# An antibody Fv against a phage HNH endonuclease

The target, an HNH endonuclease sequence from unclassified Ackermannviridae: MDECFICRANGYRDKLDRHEIFYGPYRDKSKRLGLWVSLCHHAHHIDGISAVHNNATADHALKWFAQQCAMEQYGWSEDDFRSVFGKSYRED

The starting Fv: VH: EVQLVESGGGLVQPGGSLRLSCAASGFDIDDYEIHWVRQAPGKGLEWVAYIFALVSRTSYADSVKGRFTISADTSKNTAYLQMNSLRAEDTAVYYCARDPQVVIVEISFYFAYWGQGTLVTVSS VL: DIQMTQSPSSLSASVGDRVTITCRASQSNSYRFAWYQQKPGKAPKLLIYSATTLQSGVPSRFSGSRSGTDFTLTISSLQPEDFATYYCQQAYSARSTTFGQGTKVEIK

Co-folded model of the target and the binder:
Amino acid sequence: MDECFICRANGYRDKLDRHEIFYGPYRDKSKRLGLWVSLCHHAHHIDGISAVHNNATADHALKWFAQQCAMEQYGWSEDDFRSVFGKSYRED
Amino acid sequence: EVQLVESGGGLVQPGGSLRLSCAASGFDIDDYEIHWVRQAPGKGLEWVAYIFALVSRTSYADSVKGRFTISADTSKNTAYLQMNSLRAEDTAVYYCARDPQVVIVEISFYFAYWGQGTLVTVSS
Amino acid sequence: DIQMTQSPSSLSASVGDRVTITCRASQSNSYRFAWYQQKPGKAPKLLIYSATTLQSGVPSRFSGSRSGTDFTLTISSLQPEDFATYYCQQAYSARSTTFGQGTKVEIK
Repeated sequence: MDECFICRANGYRDKLDRHEIFYGPYRDKSKRLGLWVSLCHHAHHIDGISAVHNNATADHALKWFAQQCAMEQYGWSEDDFRSVFGKSYRED
Repeated sequence: EVQLVESGGGLVQPGGSLRLSCAASGFDIDDYEIHWVRQAPGKGLEWVAYIFALVSRTSYADSVKGRFTISADTSKNTAYLQMNSLRAEDTAVYYCARDPQVVIVEISFYFAYWGQGTLVTVSS
Repeated sequence: DIQMTQSPSSLSASVGDRVTITCRASQSNSYRFAWYQQKPGKAPKLLIYSATTLQSGVPSRFSGSRSGTDFTLTISSLQPEDFATYYCQQAYSARSTTFGQGTKVEIK
């Protein structure tokens, strides 16, 4: 990906980071299952108002979206998703 | 550079057993679904089974459930199909194939990579 | 259960002919659909994925289309190397997949 998933900027003004959507103890699984996106370093990844590491609502929305993608791609039920990632983001 | 190489085919009597191997190179076998597809002589393609080792998931066609078991050995980068209680109708060329791992960018299912196949003949 | 009816089972055609092969799926809510070409003694080769997307390296004379549960592979001008057997494939939830019974394209 050569642009931020959230704003579609190409890293000209704010460099792009790779973000494993289910980070922490799930980061390796998230990476290996293709559940990652490119994000603007400041604005949407690390420290901007809407950045996933600085905004719980933005983080949850991205996880919810990634859950739908994984369930469709891999043929998973919600329970299958829970067994892989520990919870479902549809319950919130 | 992605390659899949099947081996282990041969002649076996009905009721016998055989284990097929699918050796992978150019990728980590655990990161992808690995499928077995068979083709009886002069017939079409029939899906048999798959394994996704990263998340411990398998599934089988009804025609082989209870008789065939799919597994993977990460250290050898190889998938296996253990075939028990073999029948004449299991006679086929067995292919292994890999589907894509694209999730966030594209939802897809297709086999771009196939092995060359290994022949299993079940006859008395 | 996914059931597919591929038609015709065989056809005879000449170099330069337009060829159309159809698969009808029993369920209308799946679009994980692909077309494969297979020559004798060889593994299947992917031609079309996602019903309409041409695989890299496949000639532009091949195309795929979808109308509801009907999926069509078209060869706009048949070439000598296109005489082969063609299979459709549809995947469904639980990651099982079904192939059509095949269409053999022969020299007229």

The site was largely helical. Target R32 and L33 lay on one helical stretch, C69, E72, Q73 and Y74 on another, and D80 and V84 on a third, with loop residues such as L35 and W76 nearby. VH supplied most of the contacts.

All structures and binding outcomes here were computed, and none was measured. Residues are numbered sequentially along each chain, with binder residues marked VH or VL. Each round mutated the best design so far, called the reference, and was judged against it.

## CDR-H2 and the surface around W76

Round 1 tested VH V55->R. The valine had rested against target L33, W76 and V84. The variant was thought to leave the Fv less able to bind, and the starting design remained the reference. No reliable pose emerged, but in these surroundings a long, charged side chain may have been a poor substitute for a compact nonpolar one.

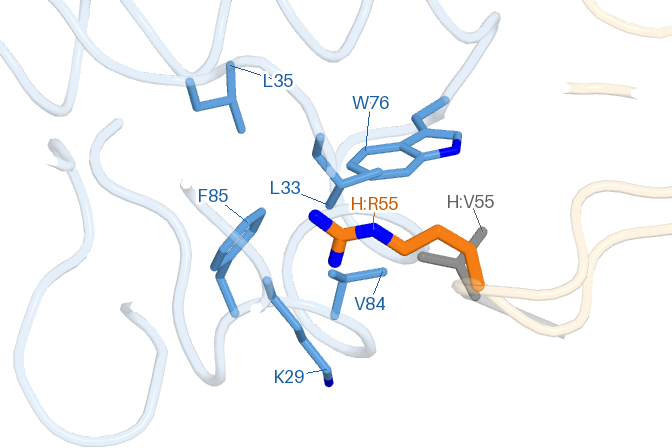
VH V55->R overlaid on the earlier pose near target L33, W76 and V84, with the old side chain gray, the new one orange and target residues blue. The close-ups each come from a single predicted structure, whose polar contacts are dashed; the text counts only contacts that most of the models share.

In round 2, VH R57->F replaced an arginine that lay against target W76 and formed a salt bridge with D80. Once introduced, it impaired predicted binding. The complex could not be modelled with confidence. Phenylalanine cannot pair with a carboxylate, so losing the salt bridge was a plausible cause.

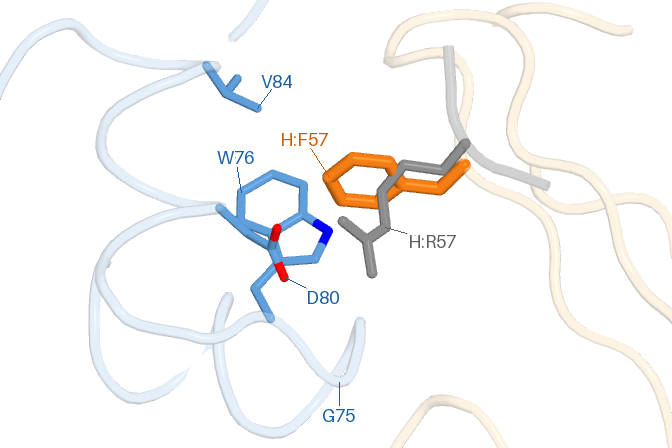
VH R57->F beside target G75, W76, D80 and V84.

Round 3 made VH F52->N, where the ring had contacted target L33 and Y74. This variant was predicted to bind less avidly than the reference. Its placement was uncertain, but a small amide probably could not cover those side chains as the ring had.

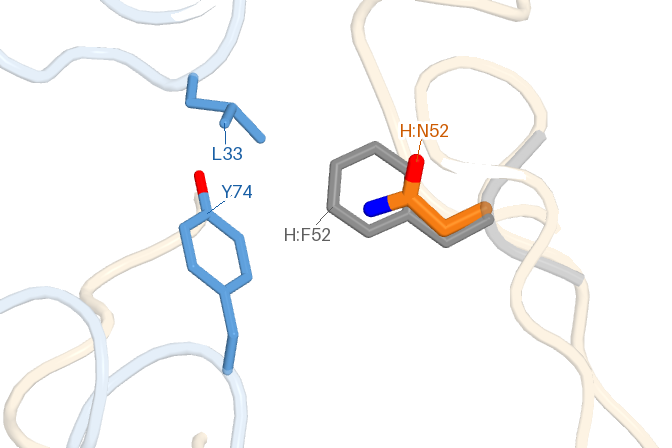
VH F52->N superimposed on the earlier pose, with target L33 and Y74.

## Contacts around R32 and E72

Round 4 introduced VH D30->Y at an aspartate that only grazed target R32. With this mutation, affinity was expected to decrease. No dependable pose was found, and so slight a contact explained little, although negative charge near the arginine may have helped.

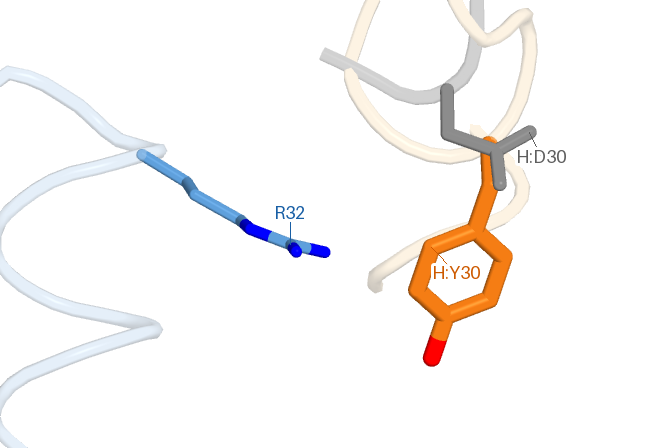
VH D30->Y next to target R32.

Round 5 concerned VL R32->L. This arginine had leaned on target E72 and hydrogen-bonded to its backbone. The computed consequence was that binding worsened. The pose was unresolved, but leucine offers neither a side-chain hydrogen-bond donor nor a positive charge, and a glutamate neighbour may have favored both.

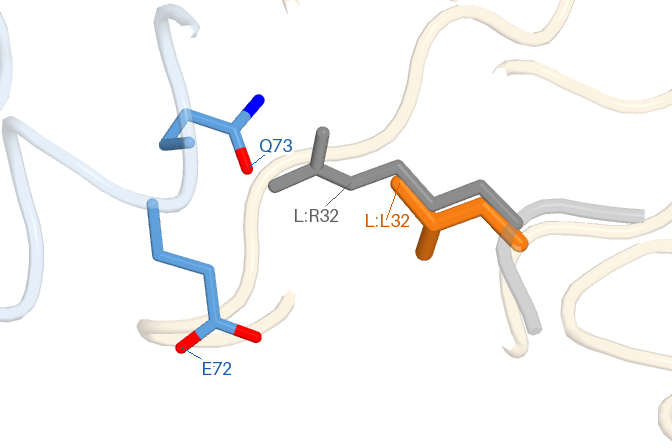
VL R32->L laid over the earlier pose near target E72 and Q73.

In round 6, VH L54->T altered a leucine that nestled against target R32 and L33. The prediction was a looser binder than the reference, with no trustworthy pose. Threonine, being shorter and more polar, perhaps lacked the nonpolar reach of leucine.

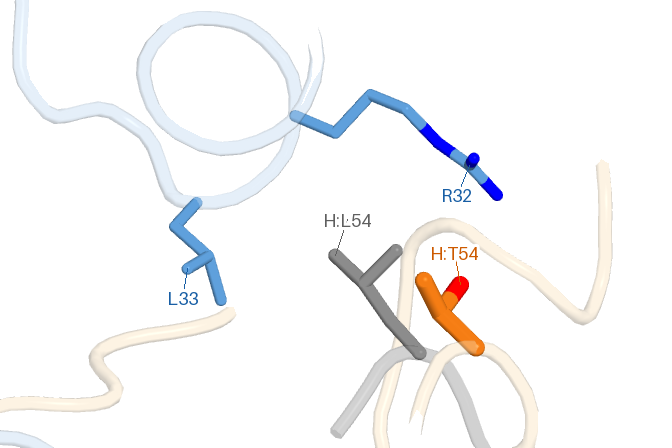
VH L54->T overlaid on the earlier pose beside target R32 and L33.

Round 7 combined VH L54->V/VL A94->K, changing the same leucine and an alanine that brushed target G75. The pair was thought to weaken the Fv's ability to bind. No clear pose resulted, and the cost could not be divided between the shorter valine and the bulkier, charged lysine.

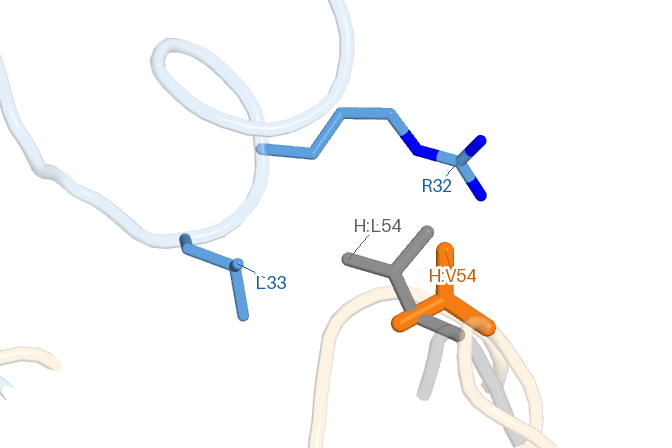
VH L54->V superimposed on the earlier pose, with target R32 and L33.

## CDR-H3 and the helix bearing Q73

Round 8 tested VH P100->L at a proline in marginal contact with target Q73. The mutation impaired modelled binding and left the pose in doubt. Proline restricts the backbone, so its value may have lain in shaping the loop.

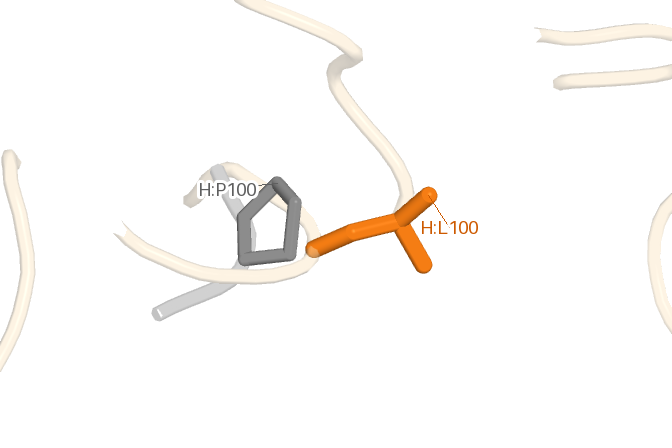
VH P100->L laid over the earlier pose, with no target residue close enough to draw.

Round 9 made VH I104->L. The isoleucine had occupied a hydrophobic pocket of target F5, I21, L35, V37, A66 and C69. The variant was expected to bind less avidly than the reference, which was still the starting design. It gave no convincing pose. Leucine has the same volume but branches farther from the backbone, suggesting that the pocket was selective for shape.

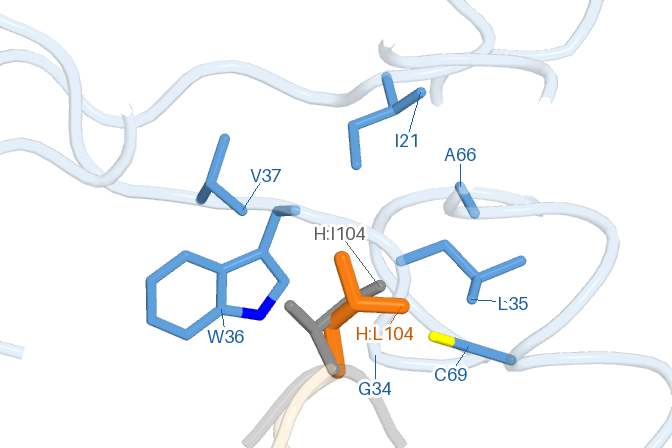
VH I104->L among target I21, L35, V37, A66 and C69.

Round 10 introduced VH D99->L, where the aspartate had no consistent contact with the target. Predicted affinity increased greatly, and the variant became the reference. The leucine only skimmed target Q73, while VH V103 gained packing on G34 and VL R32 lost its packing on E72. These small shifts hardly explained the gain. Removing a charge at the base of CDR-H3 may have helped the loop settle into its bound shape.

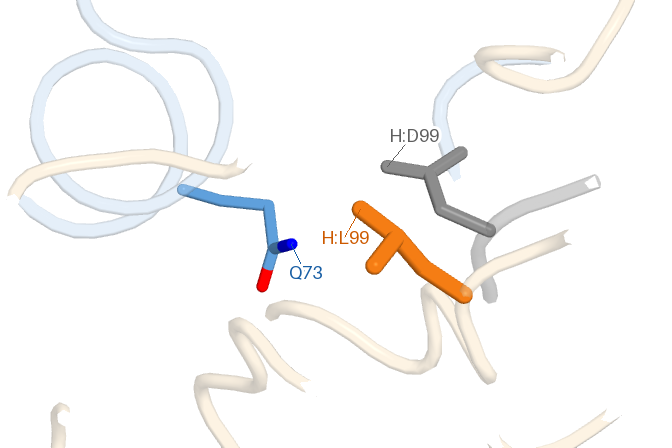
VH D99->L near target Q73.

## The flanking loops of VH and VL

Round 11 paired VH F52->S/VL R95->D. The phenylalanine had rested on target L33 and Y74, and the arginine had lightly touched Y74 and G75. The computed consequence was far worse binding, without a credible pose. Loss of the ring echoed round 3, but a new negative charge near an acidic part of the target may also have contributed.

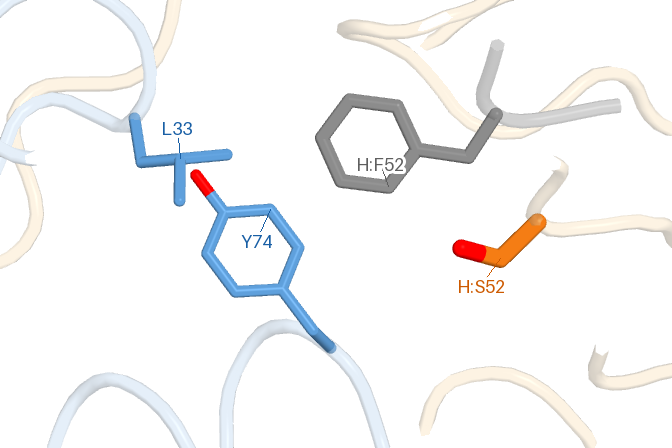
VH F52->S with target L33 and Y74.

In round 12, VH L54->Q/VL Y31->R replaced the leucine against target R32 and L33 and a tyrosine that packed against and hydrogen-bonded to E72. The prediction was a much looser binder than the reference, and its position could not be established. Every variant that replaced VH L54 had fared worse, although here the lost tyrosine could equally have been responsible.

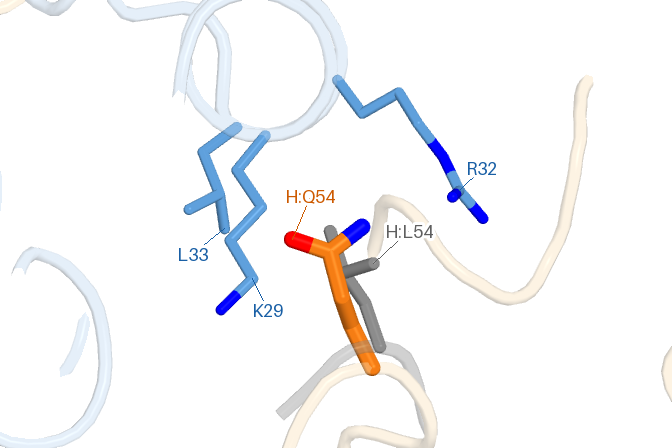
VH L54->Q overlaid on the earlier pose near target K29, R32 and L33.

## Around Y74 and G75

Round 13 combined VH E33->P/VH V105->G. The glutamate had just reached target Q73 and Y74, and the valine had made no lasting contact. The pair was thought to leave the Fv far better able to bind, and both mutations were carried into the new reference.

The proline packed against target Y74, and the glycine came lightly against F5, F65 and C69. VH Y50 gained a hydrogen bond to the backbone of Y74, VH D31 met L33, and VH F52 moved from L33 to W76. VH L54 lost its packing on R32, as did VH V55 on V84. Proline may have suited the aromatic ring better than a carboxylate, and glycine may have let the loop sit closer, but neither was tested alone.

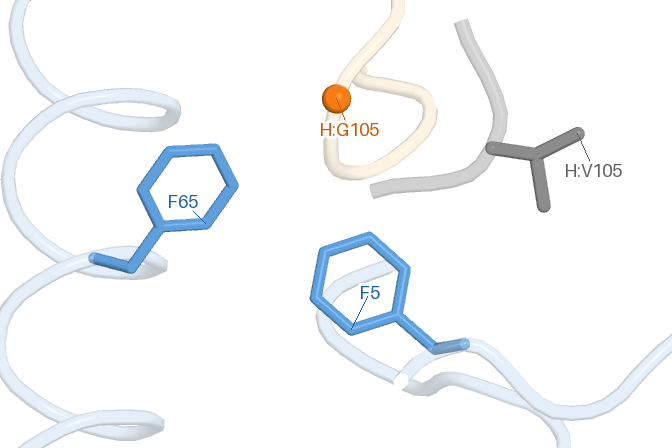
VH V105->G near target F5 and F65, with the old binder laid onto the new pose.

Round 14 tested VH V102->I. The valine had lain against target L35, C69, Q73 and Y74, with its backbone hydrogen-bonded to Y74. The mutation had no appreciable effect on predicted binding and was not kept. Isoleucine retained the packing and added G34, and VH F52 regained L33, but the backbone bonds from this position to Y74 and from VH P100 to Q73 disappeared. Gains and losses may have cancelled.

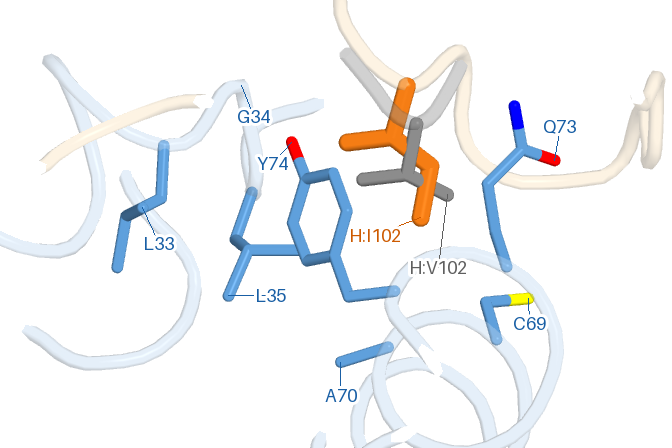
VH V102->I among target G34, L35, C69, Q73 and Y74.

Round 15 made VH Y50->N, removing the tyrosine that hydrogen-bonded to the backbone of target Y74. The variant was predicted to bind less avidly than the reference. Asparagine made no stable contact, probably because it was too short to span the gap. Packing of VH V102 on C69 and of VL R95 on G75 was also lost.

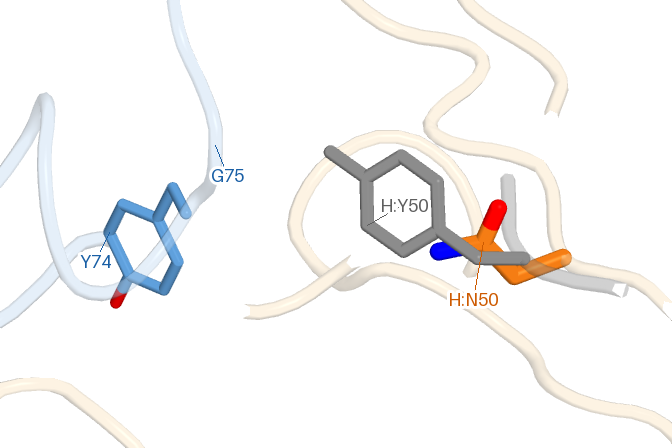
VH Y50->N facing target Y74 and G75.

## The helix bearing D80

Round 16 returned to VH V55->R, with the valine now resting against target W76 and D80. Affinity was expected to increase, and the variant became the reference. The arginine lay along D79, D80 and S83 and formed a salt bridge with D80. VH Y32 gained packing on L33 and Y74 and a hydrogen bond to the backbone of R32, while VH D31, F52 and L54 lost packing on R32, Y74 and L33, respectively.

This same mutation had lowered predicted binding in round 1. The intervening changes had apparently shifted the position from a nonpolar patch toward an acidic one, where arginine had a partner.

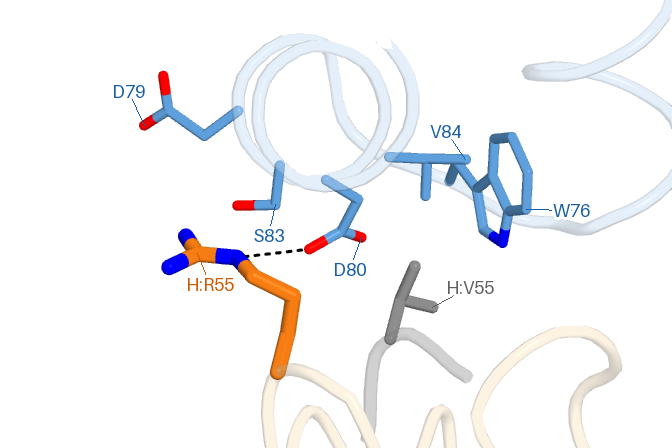
VH V55->R beside target W76, D79, D80, S83 and V84.

## The central stretch of CDR-H3

Round 17 paired VH Q101->T/VH I104->N. The glutamine had hydrogen-bonded to the backbone of target R32 and touched G34, and the isoleucine had filled its pocket, which now included F65. The computed consequence was much worse binding. Threonine lay against L33 without the hydrogen bond, while asparagine gave up the pocket contacts for W36 and a bond to the backbone of S38. Contacts shifted in neighbouring loops too. A polar residue probably suited the pocket poorly, though either mutation could have been costly.

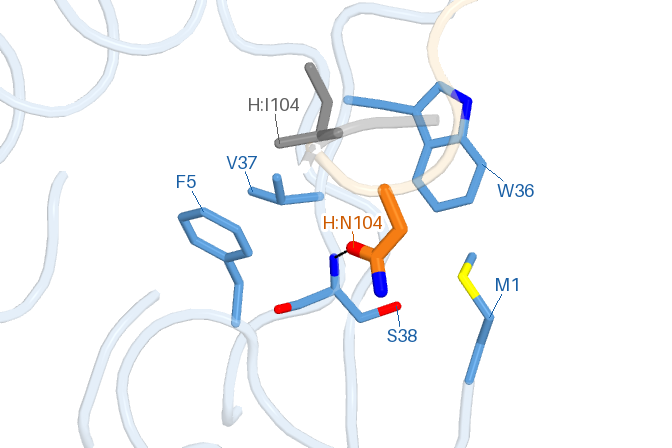
VH I104->N near target F5, W36, V37 and S38, with the old binder laid onto the new pose.

In round 18, VH P100->Y replaced the proline, whose backbone now hydrogen-bonded to target Q73. The prediction was a far looser binder than the reference. Tyrosine only grazed Q73 and Y74, and both that bond and the one from VH Q101 to R32 were lost, although VH R55 gained one to S83. As in round 8, the proline seemed to matter for loop geometry.

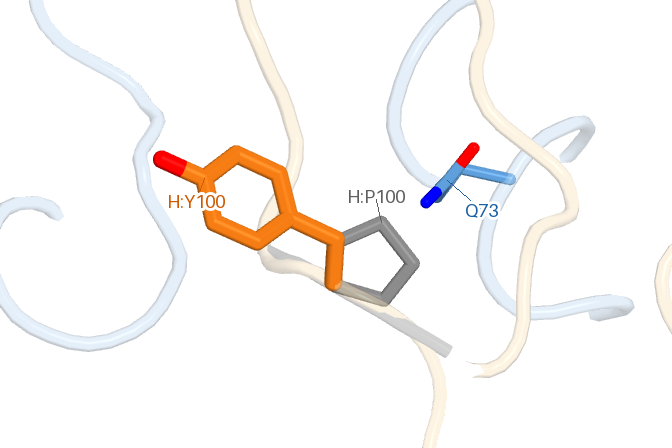
VH P100->Y next to target Q73.

## What the target favored

The best design came from round 16 and carried VH E33->P/V55->R/D99->L/V105->G. It was predicted to bind far better than the starting Fv, with a confidently modelled interface.

Its sequence: VH: EVQLVESGGGLVQPGGSLRLSCAASGFDIDDYPIHWVRQAPGKGLEWVAYIFALRSRTSYADSVKGRFTISADTSKNTAYLQMNSLRAEDTAVYYCARLPQVVIGEISFYFAYWGQGTLVTVSS VL: DIQMTQSPSSLSASVGDRVTITCRASQSNSYRFAWYQQKPGKAPKLLIYSATTLQSGVPSRFSGSRSGTDFTLTISSLQPEDFATYYCQQAYSARSTTFGQGTKVEIK

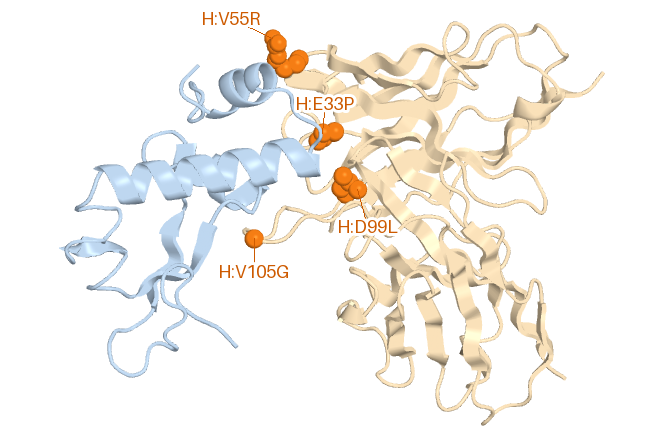
The whole final complex, with the target pale blue, the binder pale orange and side chains that differ from the start as orange spheres.

The predictions favored a hydrophobic CDR-H3 with a well-defined shape: isoleucine at VH 104 for the pocket, valine or isoleucine at VH 102, proline at VH 100 and leucine over aspartate at VH 99. Proline at VH 33 and glycine at VH 105 were favored as a pair. Around the core, they favored phenylalanine at VH 52, leucine at VH 54 and a tyrosine at VH 50 long enough to reach the target backbone.

Complementary charges lined the rim, with VH D31 facing target R32, VL R32 facing E72, and VH R55 and R57 facing D80. Arginine at VH 55 was favored only after the other mutations were in place. The predictions argued against reshaping the pocket residue, replacing VH P100, putting small polar residues in place of the contacting aromatics, and exchanging the arginines at D80 or E72 for nonpolar side chains.